# Substitutions in a minibinder against a Micrococcales azoreductase

The target was the FMN-dependent NADH-azoreductase from Micrococcales.

Target sequence: MTSLLRIDSSLRTDGSVTRALTGAFADAWEAAGGDVVARDLQSAPLPHLPYFGLHFPASENDPAQWDVARALQNEVIEQVKAADALVIAAPLINYSVPSTLKAWMDYLHVPGVTAAPVPEEGPLAGKPVVIVSPRGAAYDEPGAETRLDHAVPALTALLGDALGMSVEAITVDRTLANLLPELDPAKAETLLDAALAMATQRAAELYAQLS

Starting binder sequence: MDFDKIDYSEFIDSLTEEQAIKLALMLGNIDAGPLDDSEKLKEKLKEIFAKKGPKFSRQWLKEMFQYVFGINV

All structures and binding effects described here were computed, and none was measured.

## L25E, G28L and S57E

The first mutant combined L25E, G28L and S57E, and the predicted effect was strongly negative. In the binder, L25 of helix 2 had rested against target P57 and S59, loop residue G28 had grazed target G112, and loop residue S57 had formed a backbone hydrogen bond with target P117. The mutant could not be placed reliably on the target. Charges beside nonpolar prolines or bulk in place of glycine could each have been responsible.

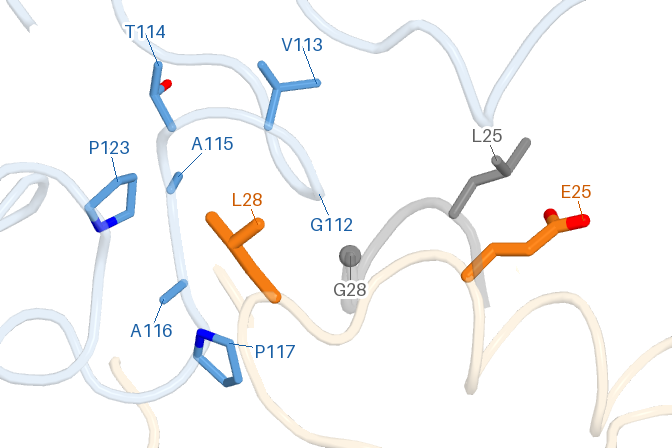
G28L and L25E near target G112, A116 and P117, with old side chains in gray, new ones in orange and target residues in blue. These views use one predicted model apiece and draw its polar contacts as dashes; the description keeps to bonds found in a majority of the models.

## E18H, G28E and Y67M

With E18H, G28E and Y67M, the binder came out far behind in the prediction. E18, in helix 2, had only brushed target N61, whereas Y67, in helix 5, had lain against target F56 and P57 and hydrogen-bonded to the P57 backbone. No dependable binding mode emerged. Losing the aromatic ring or the flexible glycine was a plausible cause, but the substitutions were not tested separately.

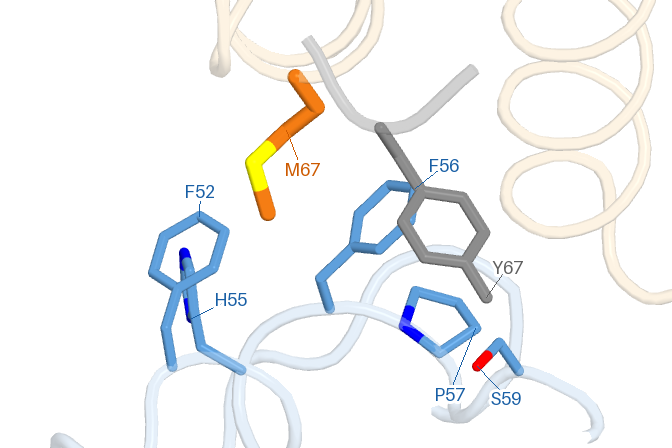
Y67M beside target F52, H55, F56, P57 and S59.

## S57W

S57W alone was predicted to weaken binding greatly. The binder's serine had hydrogen-bonded to target P117 backbone to backbone, and with tryptophan the complex became uncertain. Such a bond needs the two chains to approach closely, which the large indole ring may have prevented.

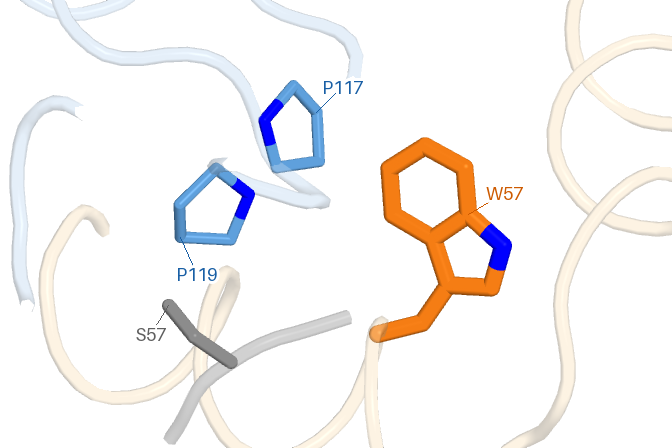
S57W near target P117 and P119, with the mutant laid onto the parent's pose.

## K55L

K55L left the prediction essentially unchanged. The lysine, in binder helix 4, had formed a salt bridge with target E121, while leucine made only glancing contact with target P117 and V118. The bridge thus appeared dispensable, perhaps because binder K52 also paired with E121. The parent sequence was kept.

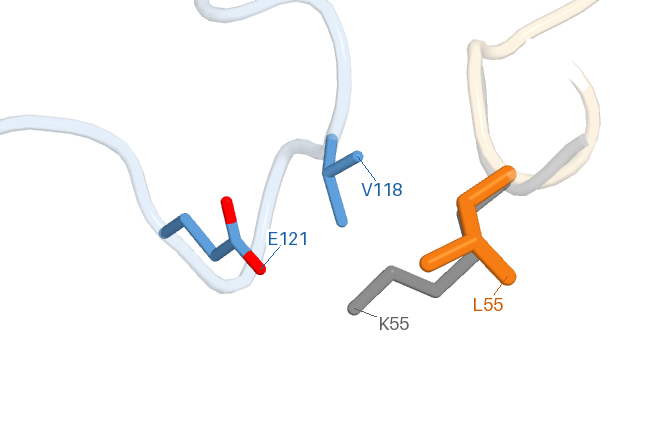
K55L beside target V118 and E121.

## E63R

E63R was computed to be unfavorable. The glutamate, in binder helix 5, had lightly touched target F56, H109 and P111. Arginine pressed against these residues and target H55, hydrogen-bonding to H55 and to the backbones of H55 and H109, while binder Q59 also reached H109. These gains did not explain the result, although partly burying a charged group can cost more than its new bonds repay.

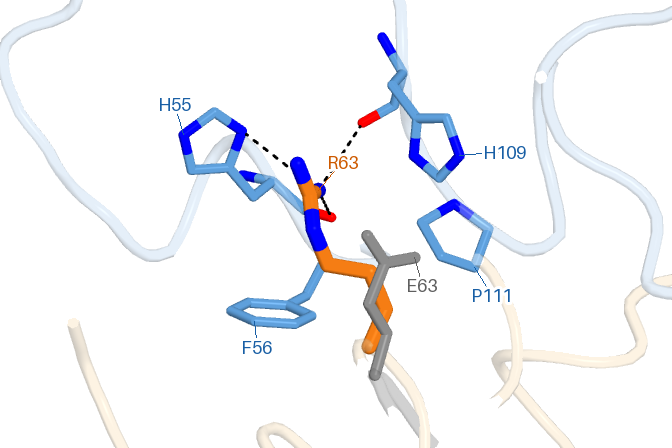
E63R among target H55, F56, H109 and P111.

## M26L, E63K and Y67R

The predicted effect of M26L, E63K and Y67R was severely negative. M26, in binder helix 2, had nestled against target F56, P57 and P111 and shared a backbone hydrogen bond with target G112. The mutant had no trustworthy placement. It had branched this side chain and put positive charges at 63 and 67, beside the same largely nonpolar patch, and any of these changes may have hurt.

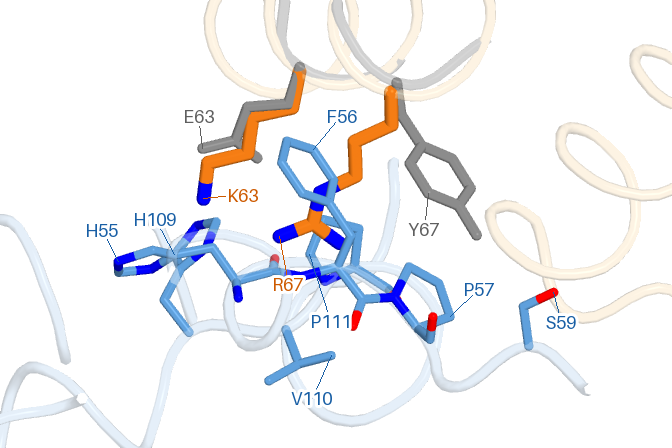
E63K and Y67R near target F56, P57, H109 and P111, with the mutant laid onto the parent's pose.

## K55R and E63D

K55R with E63D was predicted to strengthen binding. Binder R55 kept the salt bridge to target E121 and added contact with target V118, while D63 stayed as peripheral as the glutamate. Arginine's ability to pair with an acid while lying along a nonpolar side chain offered a likely explanation, though its share was not isolated. This mutant became the parent sequence.

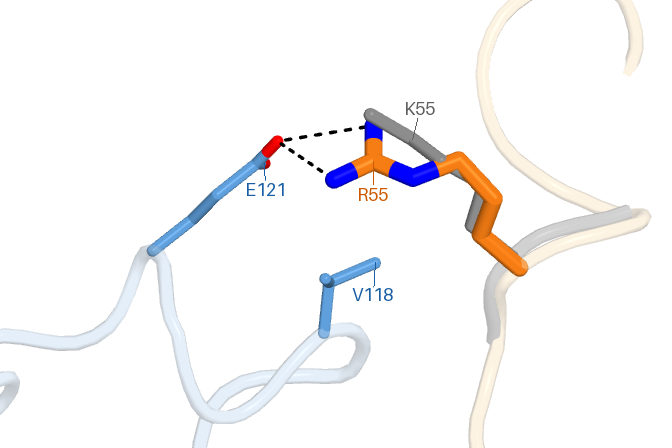
K55R beside target V118 and E121.

## Y67I

Y67I put the binder far behind in the prediction. Isoleucine touched target F52, F56, A58 and S59, but gave up the tyrosine's contact and hydrogen bond with target P57. Binder L25 and M26 also lost P57, and Q66 lost target F52, although I30 gained target P117 and D63 gained target F56. These scattered changes suggested that the binder had shifted without a flat ring to seat it.

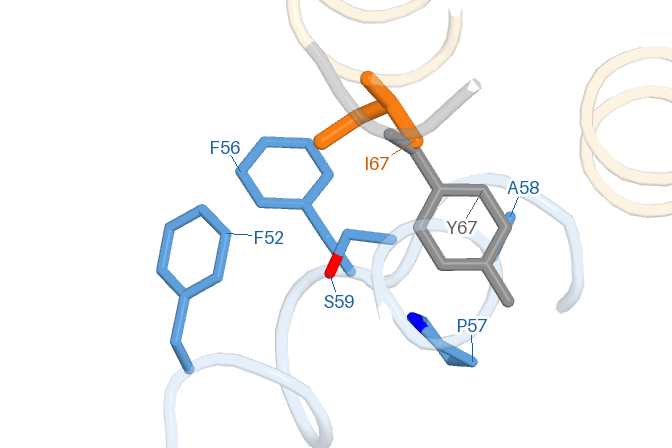
Y67I among target F52, F56, P57, A58 and S59.

## F56M, Q66F and Y67F

Together, F56M, Q66F and Y67F were computed to be favorable. In the binder's loop, M56 kept contact with target P117 but not V118, and L27 of helix 2 gained P117. In helix 5, F66 took over the glutamine's contacts with target F52 and F56, plausibly a better match for those rings. F67 still lay against target F56 and P57 without the hydroxyl's hydrogen bond, suggesting that the ring mattered more. All three substitutions were carried forward.

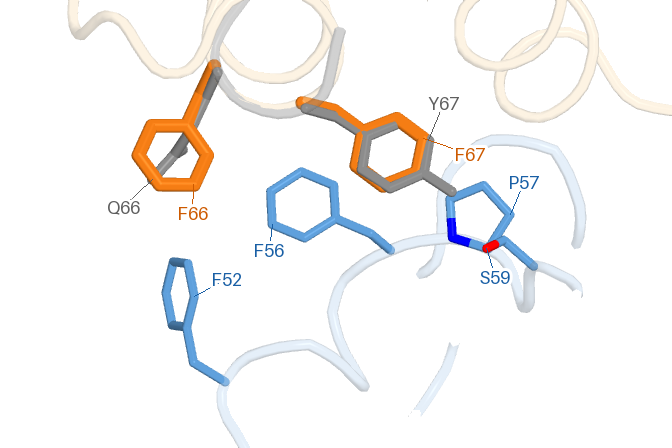
Y67F and Q66F beside target F52, F56, P57 and S59.

## L15F, M56F and F67Y

L15F, combined with the reversions M56F and F67Y, had a negative predicted effect. Binder position 15, in a loop, had no lasting target contact with either side chain. Binder F56 regained target V118 and Y67 regained its hydrogen bond to target P57, while L27 lost target P117. Restoring the old contacts was not enough, but L15F could have disturbed the fold, so the cause remained open.

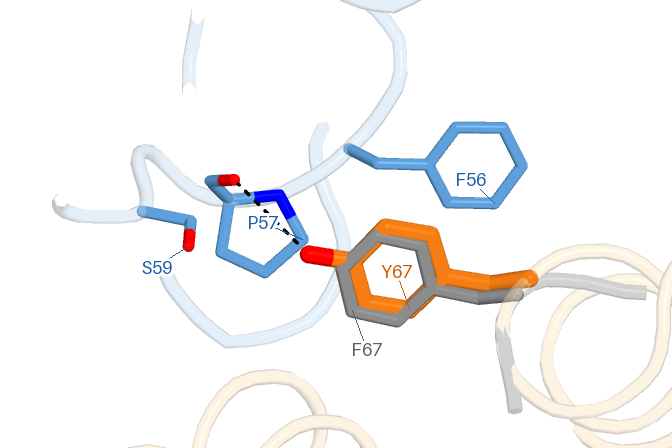
F67Y beside target F56, P57 and S59.

## A32D, G33A and F65Y

The mutant carrying A32D, G33A and F65Y came out about level in the prediction. Binder positions 32 and 33, in helix 3, and 65, in helix 5, made no persistent contact with the target before or after. The parent sequence stayed in place.

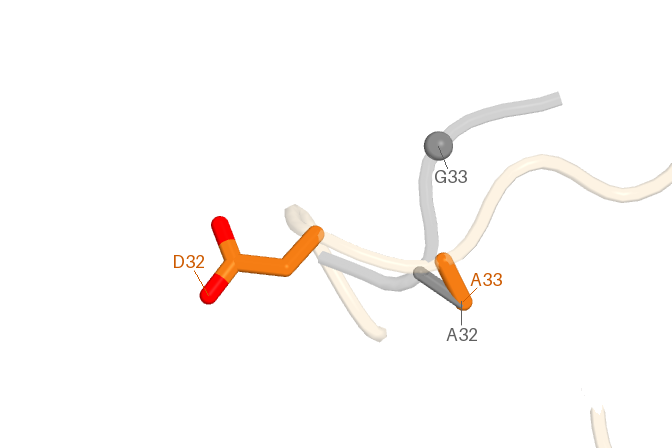
A32D and G33A, with the old binder laid onto the new pose and no target residue close enough to be drawn.

## F11M, P34L and L45M

F11M, P34L and L45M moved the binder ahead in the prediction. These positions, in binder helices 1, 3 and 4, stayed clear of the interface, and L27 lost its close contact with target P117, so contacts did not account for the gain. An effect on the fold was possible, since leucine generally suits a helix better than proline. All three entered the parent sequence.

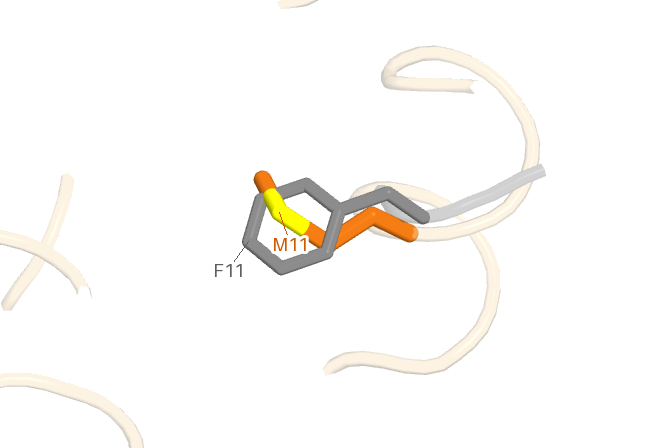
F11M, with no target residue close enough to be drawn.

## L25D, L27Q and S57H

Binding was predicted to weaken with L25D, L27Q and S57H. Binder D25 kept target P57 but lost S59, and Q27 lay against target P117, which the leucine had only skimmed. H57 retained the serine's backbone bond to P117 and contact with target P119, adding contact with target A162 and a hydrogen bond to the backbone of target D161. A ring could therefore fit at 57 in this mutant. Placing aspartate against a proline may have outweighed the gains.

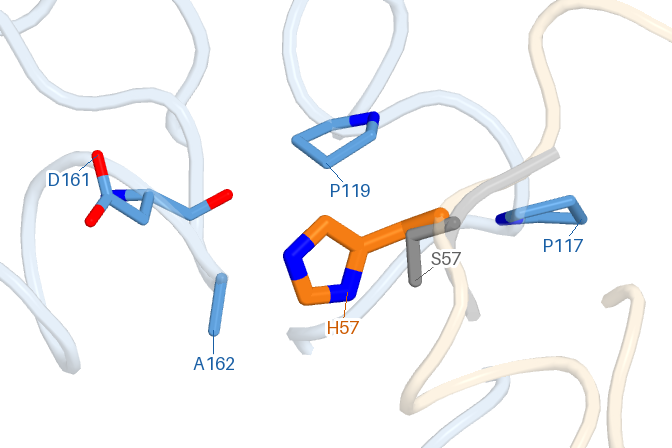
S57H near target P117, P119, D161 and A162.

## F65Y

On its own, F65Y had a positive predicted effect. Neither ring at this helix 5 position of the binder engaged the target consistently, so the contacts gave no reason. The substitution had earlier been part of a neutral mutant, but with two companions and a different parent sequence. This time it was carried forward.

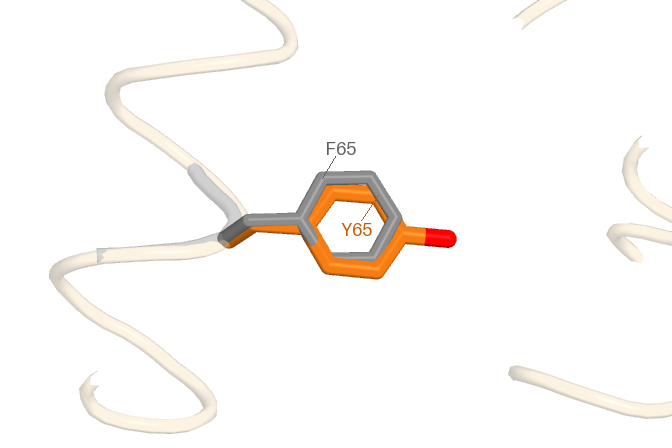
F65Y, with no target residue close enough to be drawn.

## L27V and F67V

L27V with F67V was computed to be unfavorable. Binder V27 settled against target P117, and D63 gained target F56. V67 kept target F56 but lost target P57, as did binder L25. The pattern resembled Y67I, again suggesting that a branched aliphatic side chain could not replace the ring.

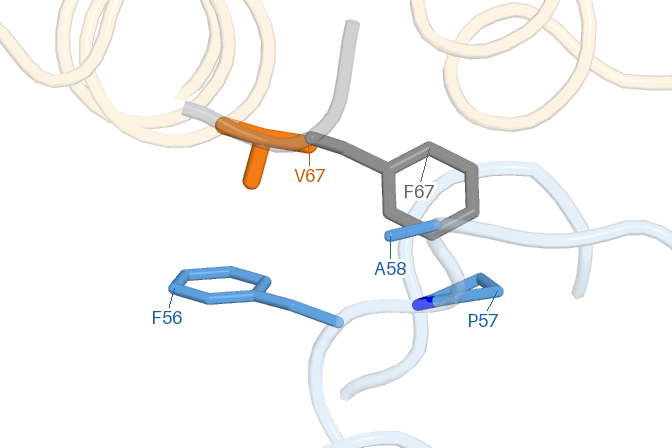
F67V beside target F56, P57 and A58.

## K52R

K52R fell behind the parent sequence in the prediction. At this position in binder helix 4, lysine and arginine both touched target V118 and formed a salt bridge with target E121. The unchanged contacts left the decline unexplained.

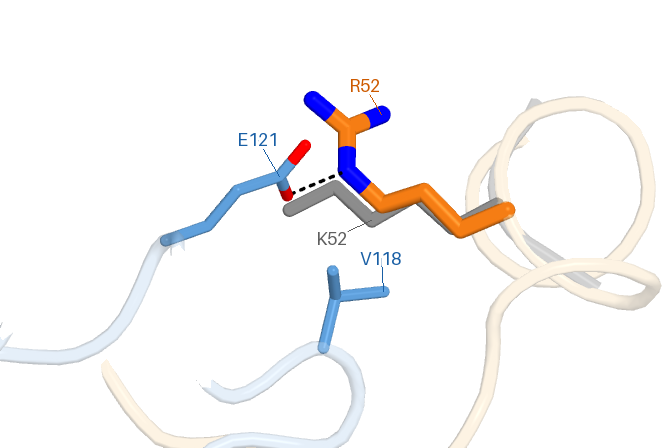
K52R beside target V118 and E121.

## K52Y

K52Y made little difference to predicted binding. The binder's tyrosine gave up the salt bridge with target E121, kept target V118 and added target P117. Nonpolar contact may have compensated for the lost charge pair, with binder R55 still available to E121. The substitution was not adopted.

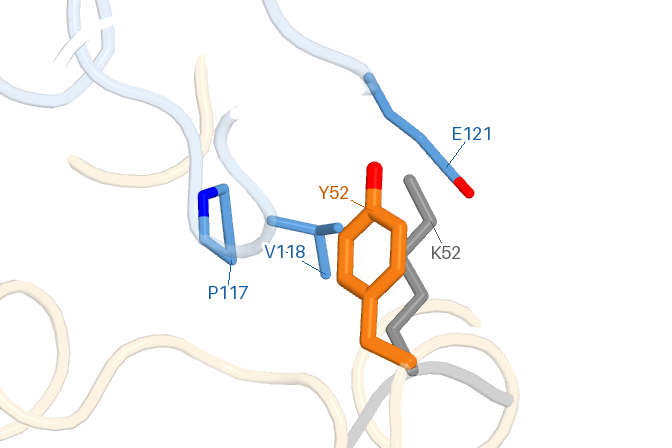
K52Y near target P117, V118 and E121.

## L27I, K52R and R55Y

The predicted effect of L27I, K52R and R55Y was negative. Binder I27, like leucine, only grazed target G112 and P117. R52 kept its contacts and packed more closely against target E121, while Y55 kept target V118 but lost the salt bridge. Since K52R had been unfavorable alone, the decline could not be assigned to that lost bridge.

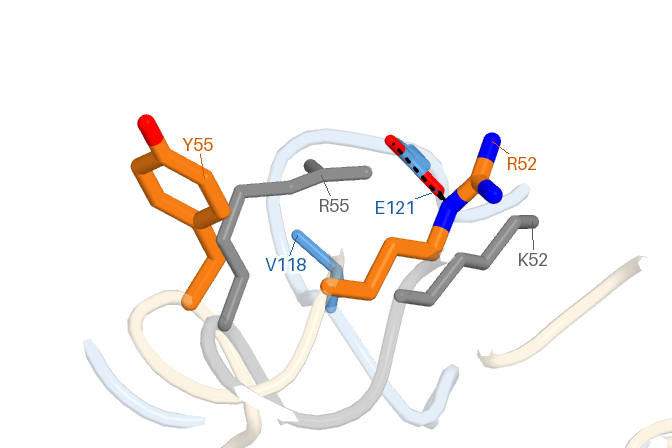
K52R and R55Y beside target V118 and E121.

## The final design

The best design carried F11M, P34L, L45M, K55R, F56M, E63D, F65Y, Q66F and Y67F. It came out far ahead of the starting binder in the prediction, with a confidently modelled interface.

Final binder sequence: MDFDKIDYSEMIDSLTEEQAIKLALMLGNIDAGLLDDSEKLKEKMKEIFAKKGPRMSRQWLKDMYFFVFGINV

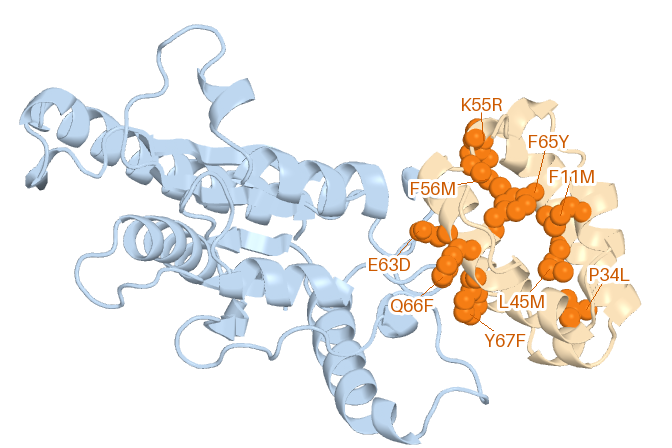
The final complex, with the target in pale blue, the binder in pale orange and side chains that differ from the start as orange spheres.

## What the target wanted from a binder

The predictions favored nonpolar cover for target F52, F56, P57 and P111, supplied by binder L25, M26, F66 and F67. The clearest preference was for an aromatic ring at binder position 67, where every nonaromatic mutant fared worse and the hydroxyl was dispensable.

Along the target's G112 to P119 stretch, the favored design made backbone hydrogen bonds through M26 and S57 and covered P117 with M56 and W60, although W60 was never varied. Binder K52 and R55 paired nonpolar contact at target V118 with salt bridges to target E121, and either bridge seemed individually expendable.

The predictions argued against tryptophan at binder position 57 and arginine at 52 or 63. Acids at 25 and replacements for G28 also accompanied losses, though only in combinations. Extra contacts did not guarantee a predicted gain, and some gains came from positions away from the interface.